# Fitting a nanobody to a Dabb family protein

The site on this Dabb family protein from Candidatus Egerieicola posed a mixed chemical problem. Its helices offered nonpolar side chains, including Ile64, Pro68 and Val69, while its strands carried backbone hydrogen-bonding groups and opposite charges at Arg90 and Asp94. A binder had to cover the nonpolar surface without burying polar groups unpaired.

Target sequence: MVQHFLLWRFTDEIRAGDTAPYLEQIADSVATLSQIPQVLSAGIRPLLPGGEWDFLFCVTVQDITQIPVYQNHPLHQAHQKRCQDWLVKRTAFDVQVLDNE

Starting nanobody: QVQLQESGGGLVQAGESLRLSCAASGGTSNLIIMGWFRQAPGKEREFVASIAVKDKKSYAMDFVKGRFTISRDNSKNTLYLQMNSLKPEDTAVYYCAAISPGDRDDYGDEFRYWGQGTQVTVSS

Folding the sequences together gives this model.
Amino acid sequence: MVQHFLLWRFTDEIRAGDTAPYLEQIADSVATLSQIPQVLSAGIRPLLPGGEWDFLFCVTVQDITQIPVYQNHPLHQAHQKRCQDWLVKRTAFDVQVLDNE
Amino acid sequence: QVQLQESGGGLVQAGESLRLSCAASGGTSNLIIMGWFRQAPGKEREFVASIAVKDKKSYAMDFVKGRFTISRDNSKNTLYLQMNSLKPEDTAVYYCAAISPGDRDDYGDEFRYWGQGTQVTVSS
């Protein structure tokens, strides 16, 4: 199994205020991705304040070829449209899930 | 920087086959995934198939499953799309694309590198 991680940053306007309502809406939106057949799990974790990034997104898929599959699924496109105006920056990395995990 | 160049497009009749090629050059050692997209006139670009560069596992979307096969030749750094049983609905510009690790500071495509496209036209 592979996990696709993204770190995301909110707009400066959102960061200057209360981020909790946005995090709640993003978590709800990310939960809809579990309806995509290739998505084994999906979720977010807010980061502690003081850094460059605001939350971590994780999606689990069977193998790396399925990352583009979930990303181009209509449910993922709907998720992006719901959240895109809130976000300005991302970085991505993929990890191998080890057998002893 | 990676450069991608598609070839092999053309005009064919329904039921015929084509093989598209995508030559990759430049810093290709960091590529993780390569894939094919297509865009018909007046429509949004859609994902067709992907292949993992390292272990060659592949996936194709259901609308082309059984007809299209993605493959890669490691020795030539070349990606292929074998397209069989072509239908008029397959008419589109076909794009080769690739993913490498790295930061993105916009909401653009996760595929960083794109070819110029090759036209495939399937007449009835």
């Amino acid at each position: 199994m592979v996990q696709h991680f993204l770190l995301w940053r909110f707009t400066d306007e959102i960061r200057a205020g209360d981020t909790a309502p946005y995090l709640e809406q993003i978590a709800d939106s990310v939960a809809t991705l579990s309806q995509i057949p290739q998505v084994l799990s999906a979720g977010i974790r807010p980061l502690l304040p003081g850094g460059e990034w605001d939350f971590l997104f994780c999606v689990t898929v069977q193998d790396i070829t399925q990352i583009p599959v979930y990303q181009n699924h209509p449910l993922h496109q709907a998720h992006q449209k719901r959240c895109q105006d809130w976000l300005v920056k991302r970085t991505a990395f993929d990890v191998q899930v080890l057998d002893n995990e | 920087q990676v450069q991608l160049q598609e070839s092999g497009g053309g005009l064919v009749q329904a039921g015929e086959s084509l093989r598209l090629s995508c030559a990759a050059s430049g810093g290709t050692s960091n590529l993780i995934i390569m894939g094919w997209f297509r865009q018909a006139p007046g429509k949004e670009r859609e994902f067709v198939a992907s292949i993992a560069v390292k272990d060659k596992k592949s996936y194709a979307m259901d609308f082309v499953k059984g007809r299209f096969t993605i493959s890669r030749d490691n020795s030539k750094n070349t990606l292929y799309l074998q397209m069989n049983s072509l239908k008029p609905e397959d008419t589109a510009v076909y794009y080769c694309a690739a993913i490498s690790p790295g930061d993105r500071d916009d909401y653009g495509d996760e595929f960083r590198y794109w070819g110029q496209g090759t036209q495939v036209t399937v007449s009835s």

No experimental measurements were used, so all structures and binding effects are computational predictions. Nanobody residues are numbered sequentially, without an antibody scheme. Each step made one replacement in the current lead, initially the starting design.

## Step 1: glycine 108 to aspartate

The binder's Gly108, in CDR3, hydrogen-bonded through its backbone to the target's Arg90. Aspartate at 108 — predicted call: worse. The variant had no reliable pose. Although aspartate can pair with arginine, this loop may have needed glycine's small size or backbone freedom.

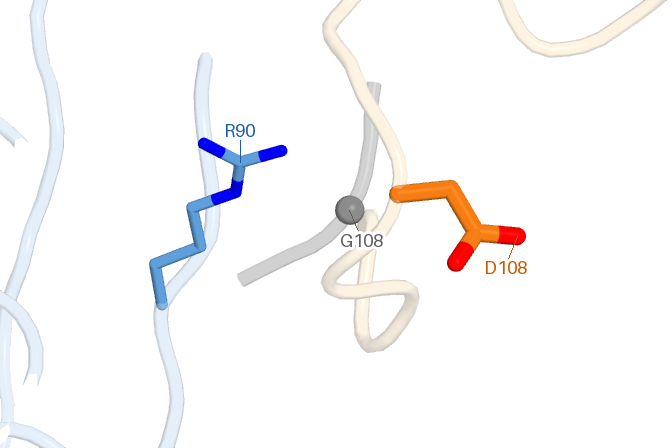
Glycine 108 to aspartate beside the target's Arg90, with the old side chain gray, the new one orange and target residues blue. Only one of the repeated predictions is pictured each time, with dashes for its possible hydrogen bonds; the text counts only contacts that most of the models share.

## Step 2: isoleucine 33 to phenylalanine

Ile33, in CDR1, rested against the target's Ile64 and Pro68. In this binder, phenylalanine reduced predicted binding. The complex could not be modelled with confidence, perhaps because a rigid ring was too bulky against that helix.

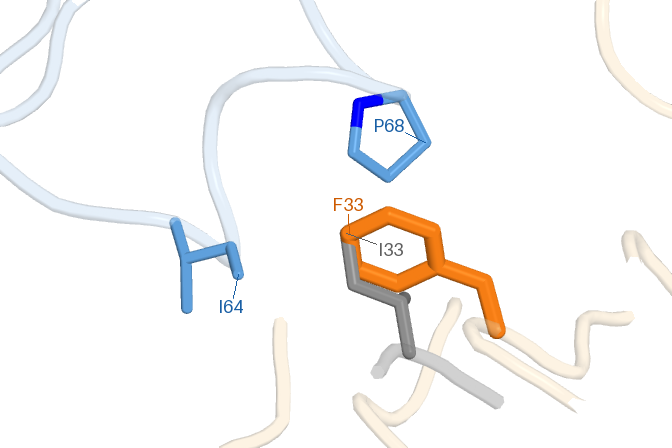
Isoleucine 33 to phenylalanine, with the target's Ile64 and Pro68.

## Step 3: isoleucine 99 to threonine

The binder's Ile99, in CDR3, only grazed the target's Pro68. With threonine engineered in, the target was predicted to find an essentially unchanged partner. Thr99 made no lasting contact, and the binder lost Asp103's contacts with target Thr91 and Arg104's backbone bond to target Arg90. Isoleucine had probably contributed little, and it stayed.

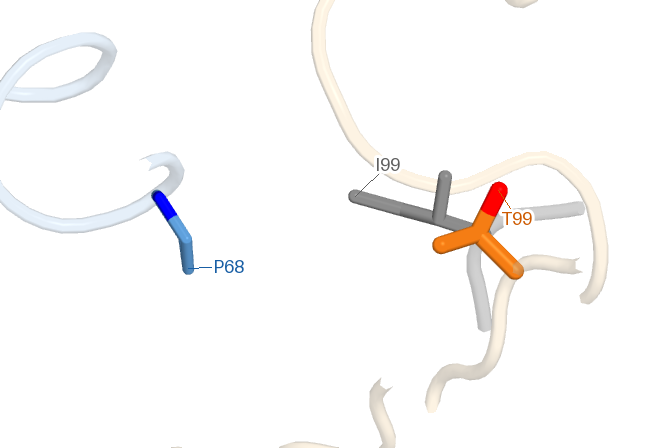
Isoleucine 99 to threonine, with the target's Pro68.

## Step 4: tyrosine 59 to glutamine

The binder's Tyr59, in CDR2, hydrogen-bonded to the target's Gln38 and lay against its Val69. Glutamine, it should be noted, weakened predicted affinity. No dependable pose emerged. An amide can form hydrogen bonds, but probably could not replace the ring's broad surface.

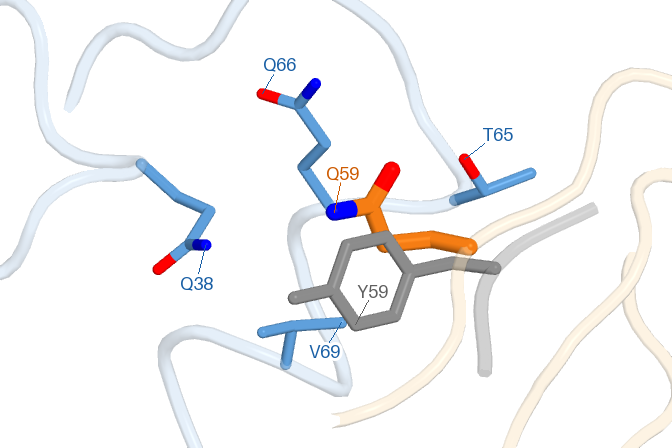
Tyrosine 59 to glutamine, with the target's Gln38, Thr65, Gln66 and Val69.

## Step 5: glutamate 110 to lysine

The binder's Glu110, in CDR3, hydrogen-bonded to the target's His4 and Gln71 and formed a salt bridge with its Arg90. With lysine, the binder was predicted to hold the target less firmly. Its placement became uncertain, plausibly because a positive charge near Arg90 introduced repulsion.

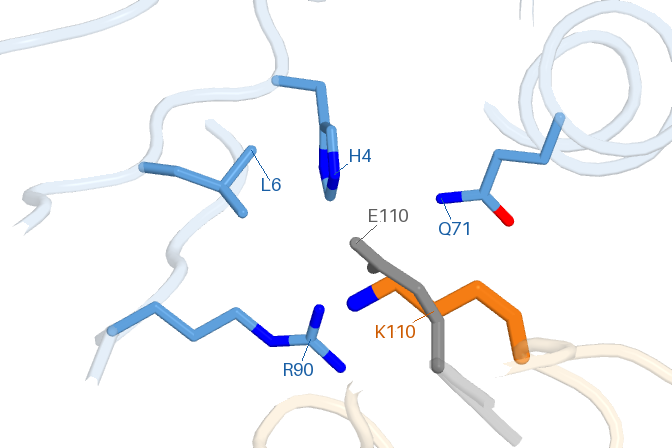
Glutamate 110 to lysine, with the target's His4, Leu6, Gln71 and Arg90.

## Step 6: phenylalanine 111 to tyrosine

The binder's Phe111, in CDR3, pressed on the target's Pro68. Tyrosine at 111 — predicted call: worse. The modelling settled on no convincing arrangement. The added hydroxyl may have lacked either room or a hydrogen-bonding partner.

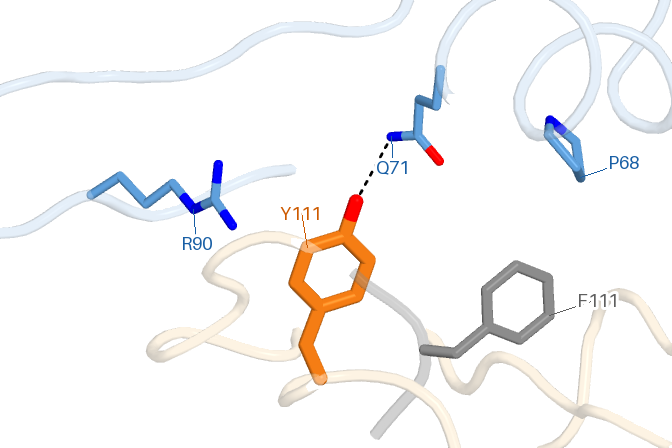
Phenylalanine 111 to tyrosine, with the target's Pro68, Gln71 and Arg90.

## Step 7: glycine 108 to asparagine

Gly108 still made its backbone bond to the target's Arg90. In this binder, asparagine lowered predicted binding. Again there was no trustworthy pose. Since neutral and acidic side chains both fared poorly, size or backbone geometry seemed a likelier cause than charge.

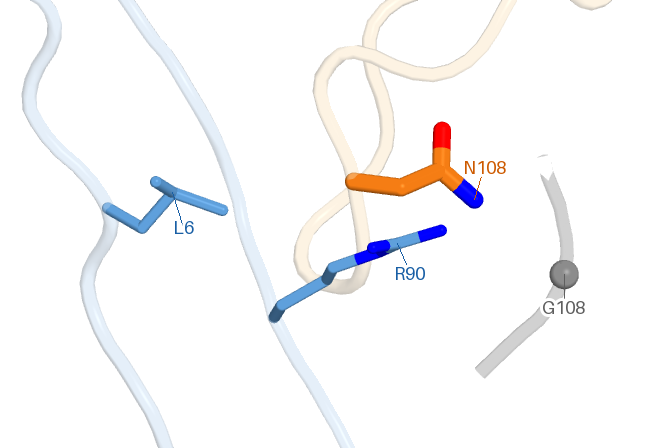
Glycine 108 to asparagine, laid onto the earlier design's pose, with the target's Leu6 and Arg90.

## Step 8: phenylalanine 111 to isoleucine

The binder's Phe111 still covered the target's Pro68. Given isoleucine instead, the target was expected to find a looser partner. Ile111 kept no steady contact, and the CDR3 contacts lost in step 3 disappeared here too. Branching close to the backbone may have left it poorly shaped to reach the proline.

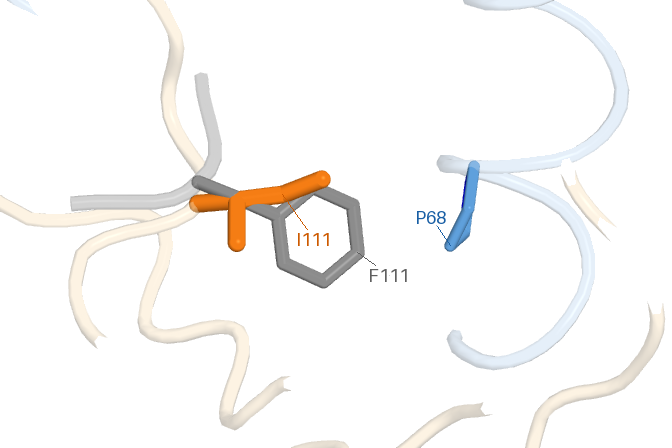
Phenylalanine 111 to isoleucine, with the target's Pro68.

## Step 9: isoleucine 33 to leucine

The binder's Ile33 touched the target's Ile64 and Pro68. Of note, leucine improved predicted affinity, and this variant became the current lead. Leu33 kept both contacts and added target Thr65. Elsewhere, the binder's Met61 met target Val69 and its Arg104 formed a salt bridge with target Asp94, although the same CDR3 contacts with Thr91 and Arg90 were lost. Moving the branch outward probably improved the fit without phenylalanine's bulk.

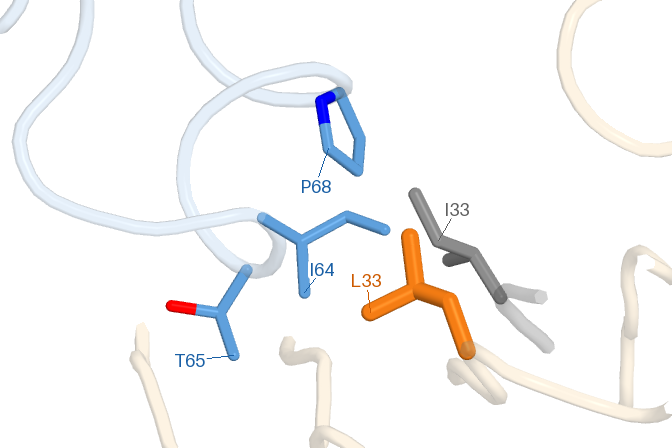
Isoleucine 33 to leucine, with the target's Ile64, Thr65 and Pro68.

## Step 10: glycine 102 to alanine

The binder's Gly102, in CDR3, had no persistent contact with the target. With alanine, the binder held the target about as firmly in the prediction. The methyl group found no partner either, which probably explained the indifference. Glycine was retained.

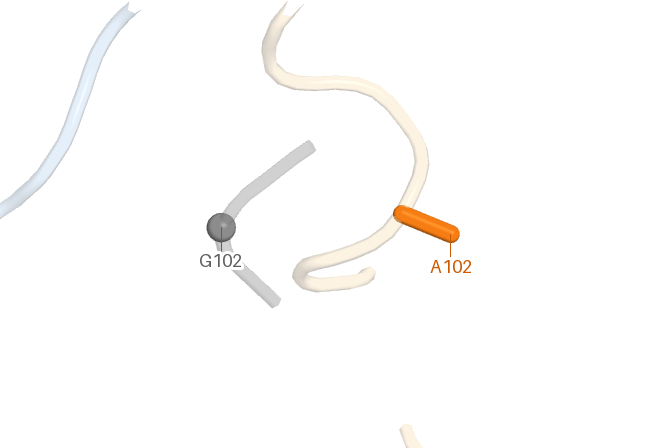
Glycine 102 to alanine, with the old binder laid onto the new pose and no target residue close enough to draw.

## Step 11: tyrosine 59 to isoleucine

In the current lead, Tyr59 hydrogen-bonded to the target's Gln38 and packed against its Gln38, Gln66 and Val69. Isoleucine at 59 — predicted call: worse. Ile59 touched target Thr65 and Val69 but neither glutamine. New contacts from the binder's Tyr107 to target Trp8 and Glu110 to target Arg90 did not compensate. Together with step 4, this suggested that tyrosine's large, polar-tipped ring suited the position.

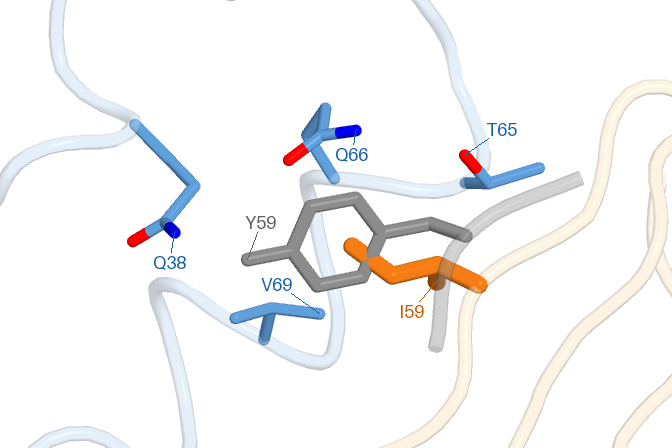
Tyrosine 59 to isoleucine, with the target's Gln38, Thr65, Gln66 and Val69.

## Step 12: glutamate 110 to phenylalanine

Glu110 now lay against the target's Gln71, close to the like charge of target Asp94. In this binder, phenylalanine did not appreciably alter predicted binding, so glutamate stayed. Phe110 touched the target's His4, Ile64, Ile67, Pro68, Gln71 and Asp94, with a backbone hydrogen bond to Gln71. These contacts did not explain the tie, but a negative charge here appeared dispensable.

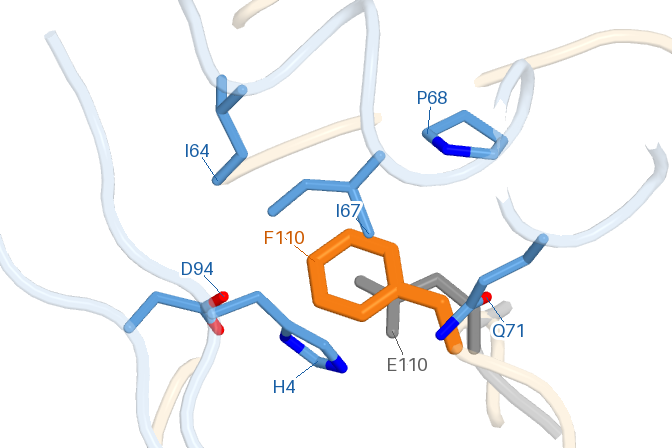
Glutamate 110 to phenylalanine, with the target's His4, Ile64, Ile67, Pro68, Gln71 and Asp94.

## Step 13: serine 50 to proline

The binder's Ser50, in CDR2, sat against the target's Thr65 and hydrogen-bonded to its backbone. With proline built in, the target was predicted to find a far looser partner. No credible pose remained. Proline removed the hydroxyl and may also have distorted the nanobody's own strand.

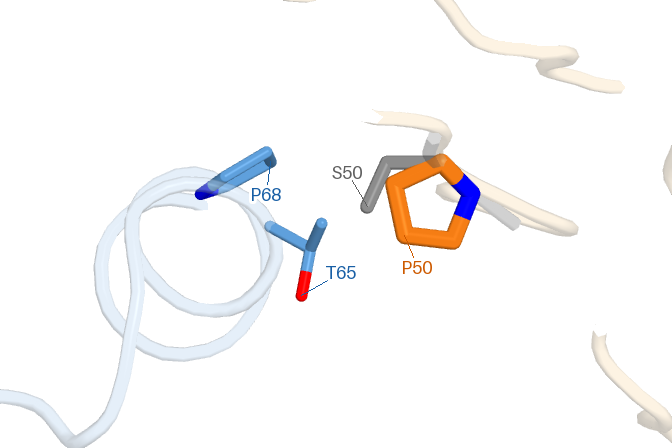
Serine 50 to proline, laid onto the earlier design's pose, with the target's Thr65 and Pro68.

## Step 14: isoleucine 99 to tyrosine

The binder's Ile99 by now made no steady target contact. Tyrosine, it should be noted, improved predicted affinity and joined Leu33 in the current lead. Tyr99 hydrogen-bonded to the target's His4 and Asp94 and packed against its Ile64, Ile67 and Asp94. The binder's Pro101 and Gly102 engaged target Ala92, and its Asp103 regained a bond to target Thr91, while Arg104 lost its salt bridge. The longer side chain apparently spanned a gap that isoleucine and threonine could not.

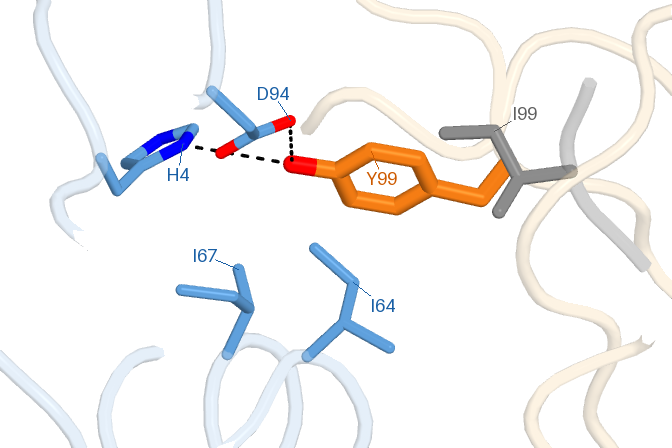
Isoleucine 99 to tyrosine, with the target's His4, Ile64, Ile67 and Asp94.

## Step 15: proline 101 to serine

The binder's Pro101, in CDR3, rested on the target's Ala92. With serine, the binder was expected to hold the target less firmly. Ser101 made no lasting contact, and the binder lost Gly102's backbone bond to Ala92, along with packing from Met61 to target Val69 and Arg104 to target Arg90. Proline's rigidity may have kept the loop aligned with the strand.

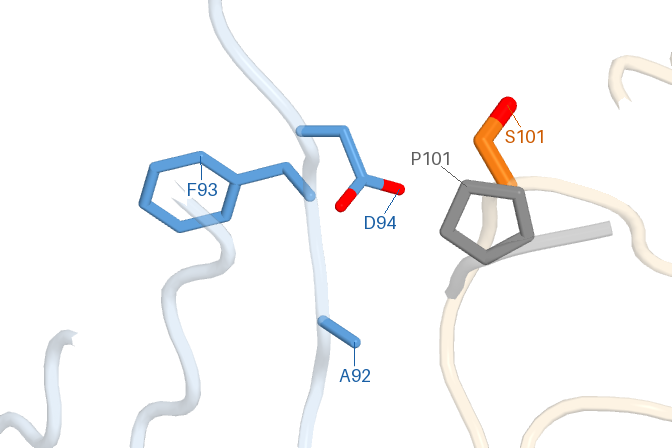
Proline 101 to serine, with the target's Ala92, Phe93 and Asp94.

## Step 16: tyrosine 99 to arginine

The binder's Tyr99 linked the target's His4 and Asp94 with its Ile64 and Ile67. Arginine at 99 — predicted call: worse. Arg99 formed a salt bridge with Asp94 but gave up the other contacts, and binder residues 101 to 103 lost theirs with target Ala92 and Thr91. A charge pair apparently could not substitute for the ring's fit.

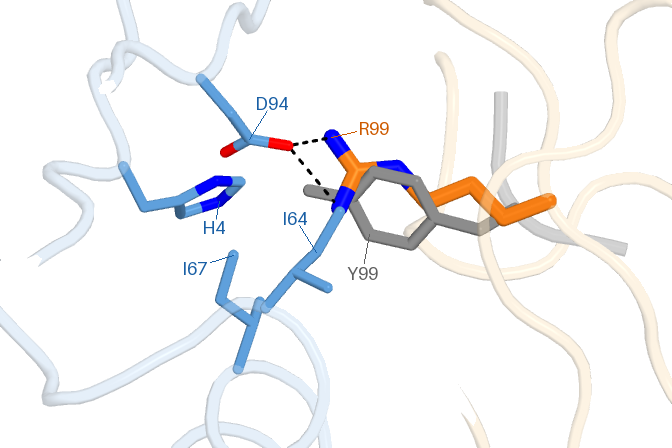
Tyrosine 99 to arginine, with the target's His4, Ile64, Ile67 and Asp94.

## Step 17: aspartate 106 to glutamate

Asp106, in CDR3, brushed the target's Val88 and Arg90. In this binder, glutamate left predicted binding about the same and was not adopted. Glu106 only skimmed Arg90, so the extra length seemed to offer little.

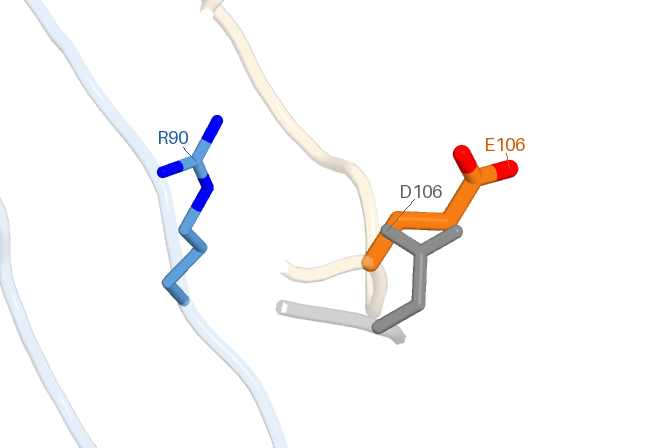
Aspartate 106 to glutamate, with the target's Arg90.

## Step 18: phenylalanine 111 to leucine

The binder's Phe111 remained against the target's Pro68. Offered leucine there, the target was predicted to find a roughly unchanged partner, and phenylalanine stayed. Leu111 scarcely reached Pro68. The binder's Asp106 gained a backbone bond to target Val88 and its Glu110 met target Gln71, while Tyr99 and Pro101 lost contacts. These shifts may have balanced out. Isoleucine had been tried in an earlier lead, so shape alone might not explain their difference.

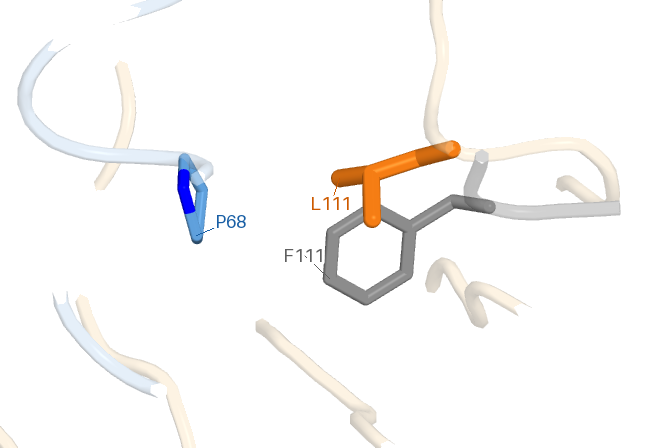
Phenylalanine 111 to leucine, with the target's Pro68.

## Step 19: aspartate 103 to glutamine

Asp103, in CDR3, hydrogen-bonded to the target's Thr91. In this binder, glutamine improved predicted affinity and was kept. Gln103 packed against the target's Trp53 and Thr91 and bonded to Thr91 through its backbone. The binder also gained contacts from Ile32 to target Asp94, Gly102 to Thr91 and Glu110 to target Gln71. Tyr99 lost target His4 and Ile67, and Pro101 lost target Ala92. A longer, neutral side chain probably sat more comfortably against the tryptophan.

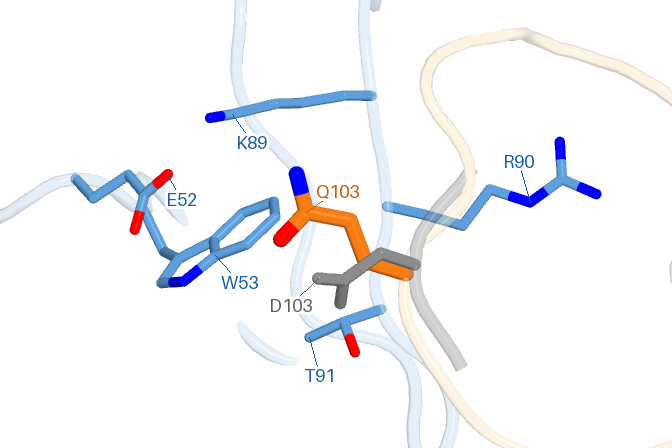
Aspartate 103 to glutamine, with the target's Glu52, Trp53, Lys89, Arg90 and Thr91.

## The final design

The best design carried isoleucine 33 to leucine, isoleucine 99 to tyrosine and aspartate 103 to glutamine. Its predicted binding was far better than the starting design's, and its interface was modelled with confidence.

Final sequence: QVQLQESGGGLVQAGESLRLSCAASGGTSNLILMGWFRQAPGKEREFVASIAVKDKKSYAMDFVKGRFTISRDNSKNTLYLQMNSLKPEDTAVYYCAAYSPGQRDDYGDEFRYWGQGTQVTVSS

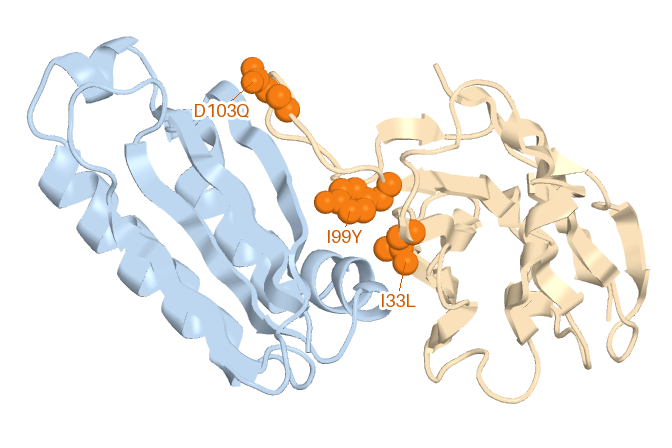
The final complex, with the target pale blue, the binder pale orange and side chains that differ from the start as orange spheres.

## What the predictions favored

Against the target's helix around Thr65, Pro68 and Val69, the predictions favored closely fitted binder side chains: leucine at 33, serine at 50, tyrosine at 59 and phenylalanine at 111, where leucine was also tolerated. Along the target's strand from Arg90 to Asp94, they favored tyrosine at binder position 99, proline at 101, glutamine at 103 and glycine at 108, with CDR3 supplying backbone hydrogen bonds. The binder's Phe47, on target Pro68, Val69 and Asn72, and its Tyr107, on target Trp8, Gln80, Gln84 and Leu87, also carried the interface but were never varied.

The predictions argued against phenylalanine at binder position 33, proline at 50, glutamine or isoleucine at 59, arginine at 99, serine at 101, aspartate or asparagine at 108, lysine at 110, and tyrosine or isoleucine at 111. Overall, they favored shape fit and backbone pairing over added charge.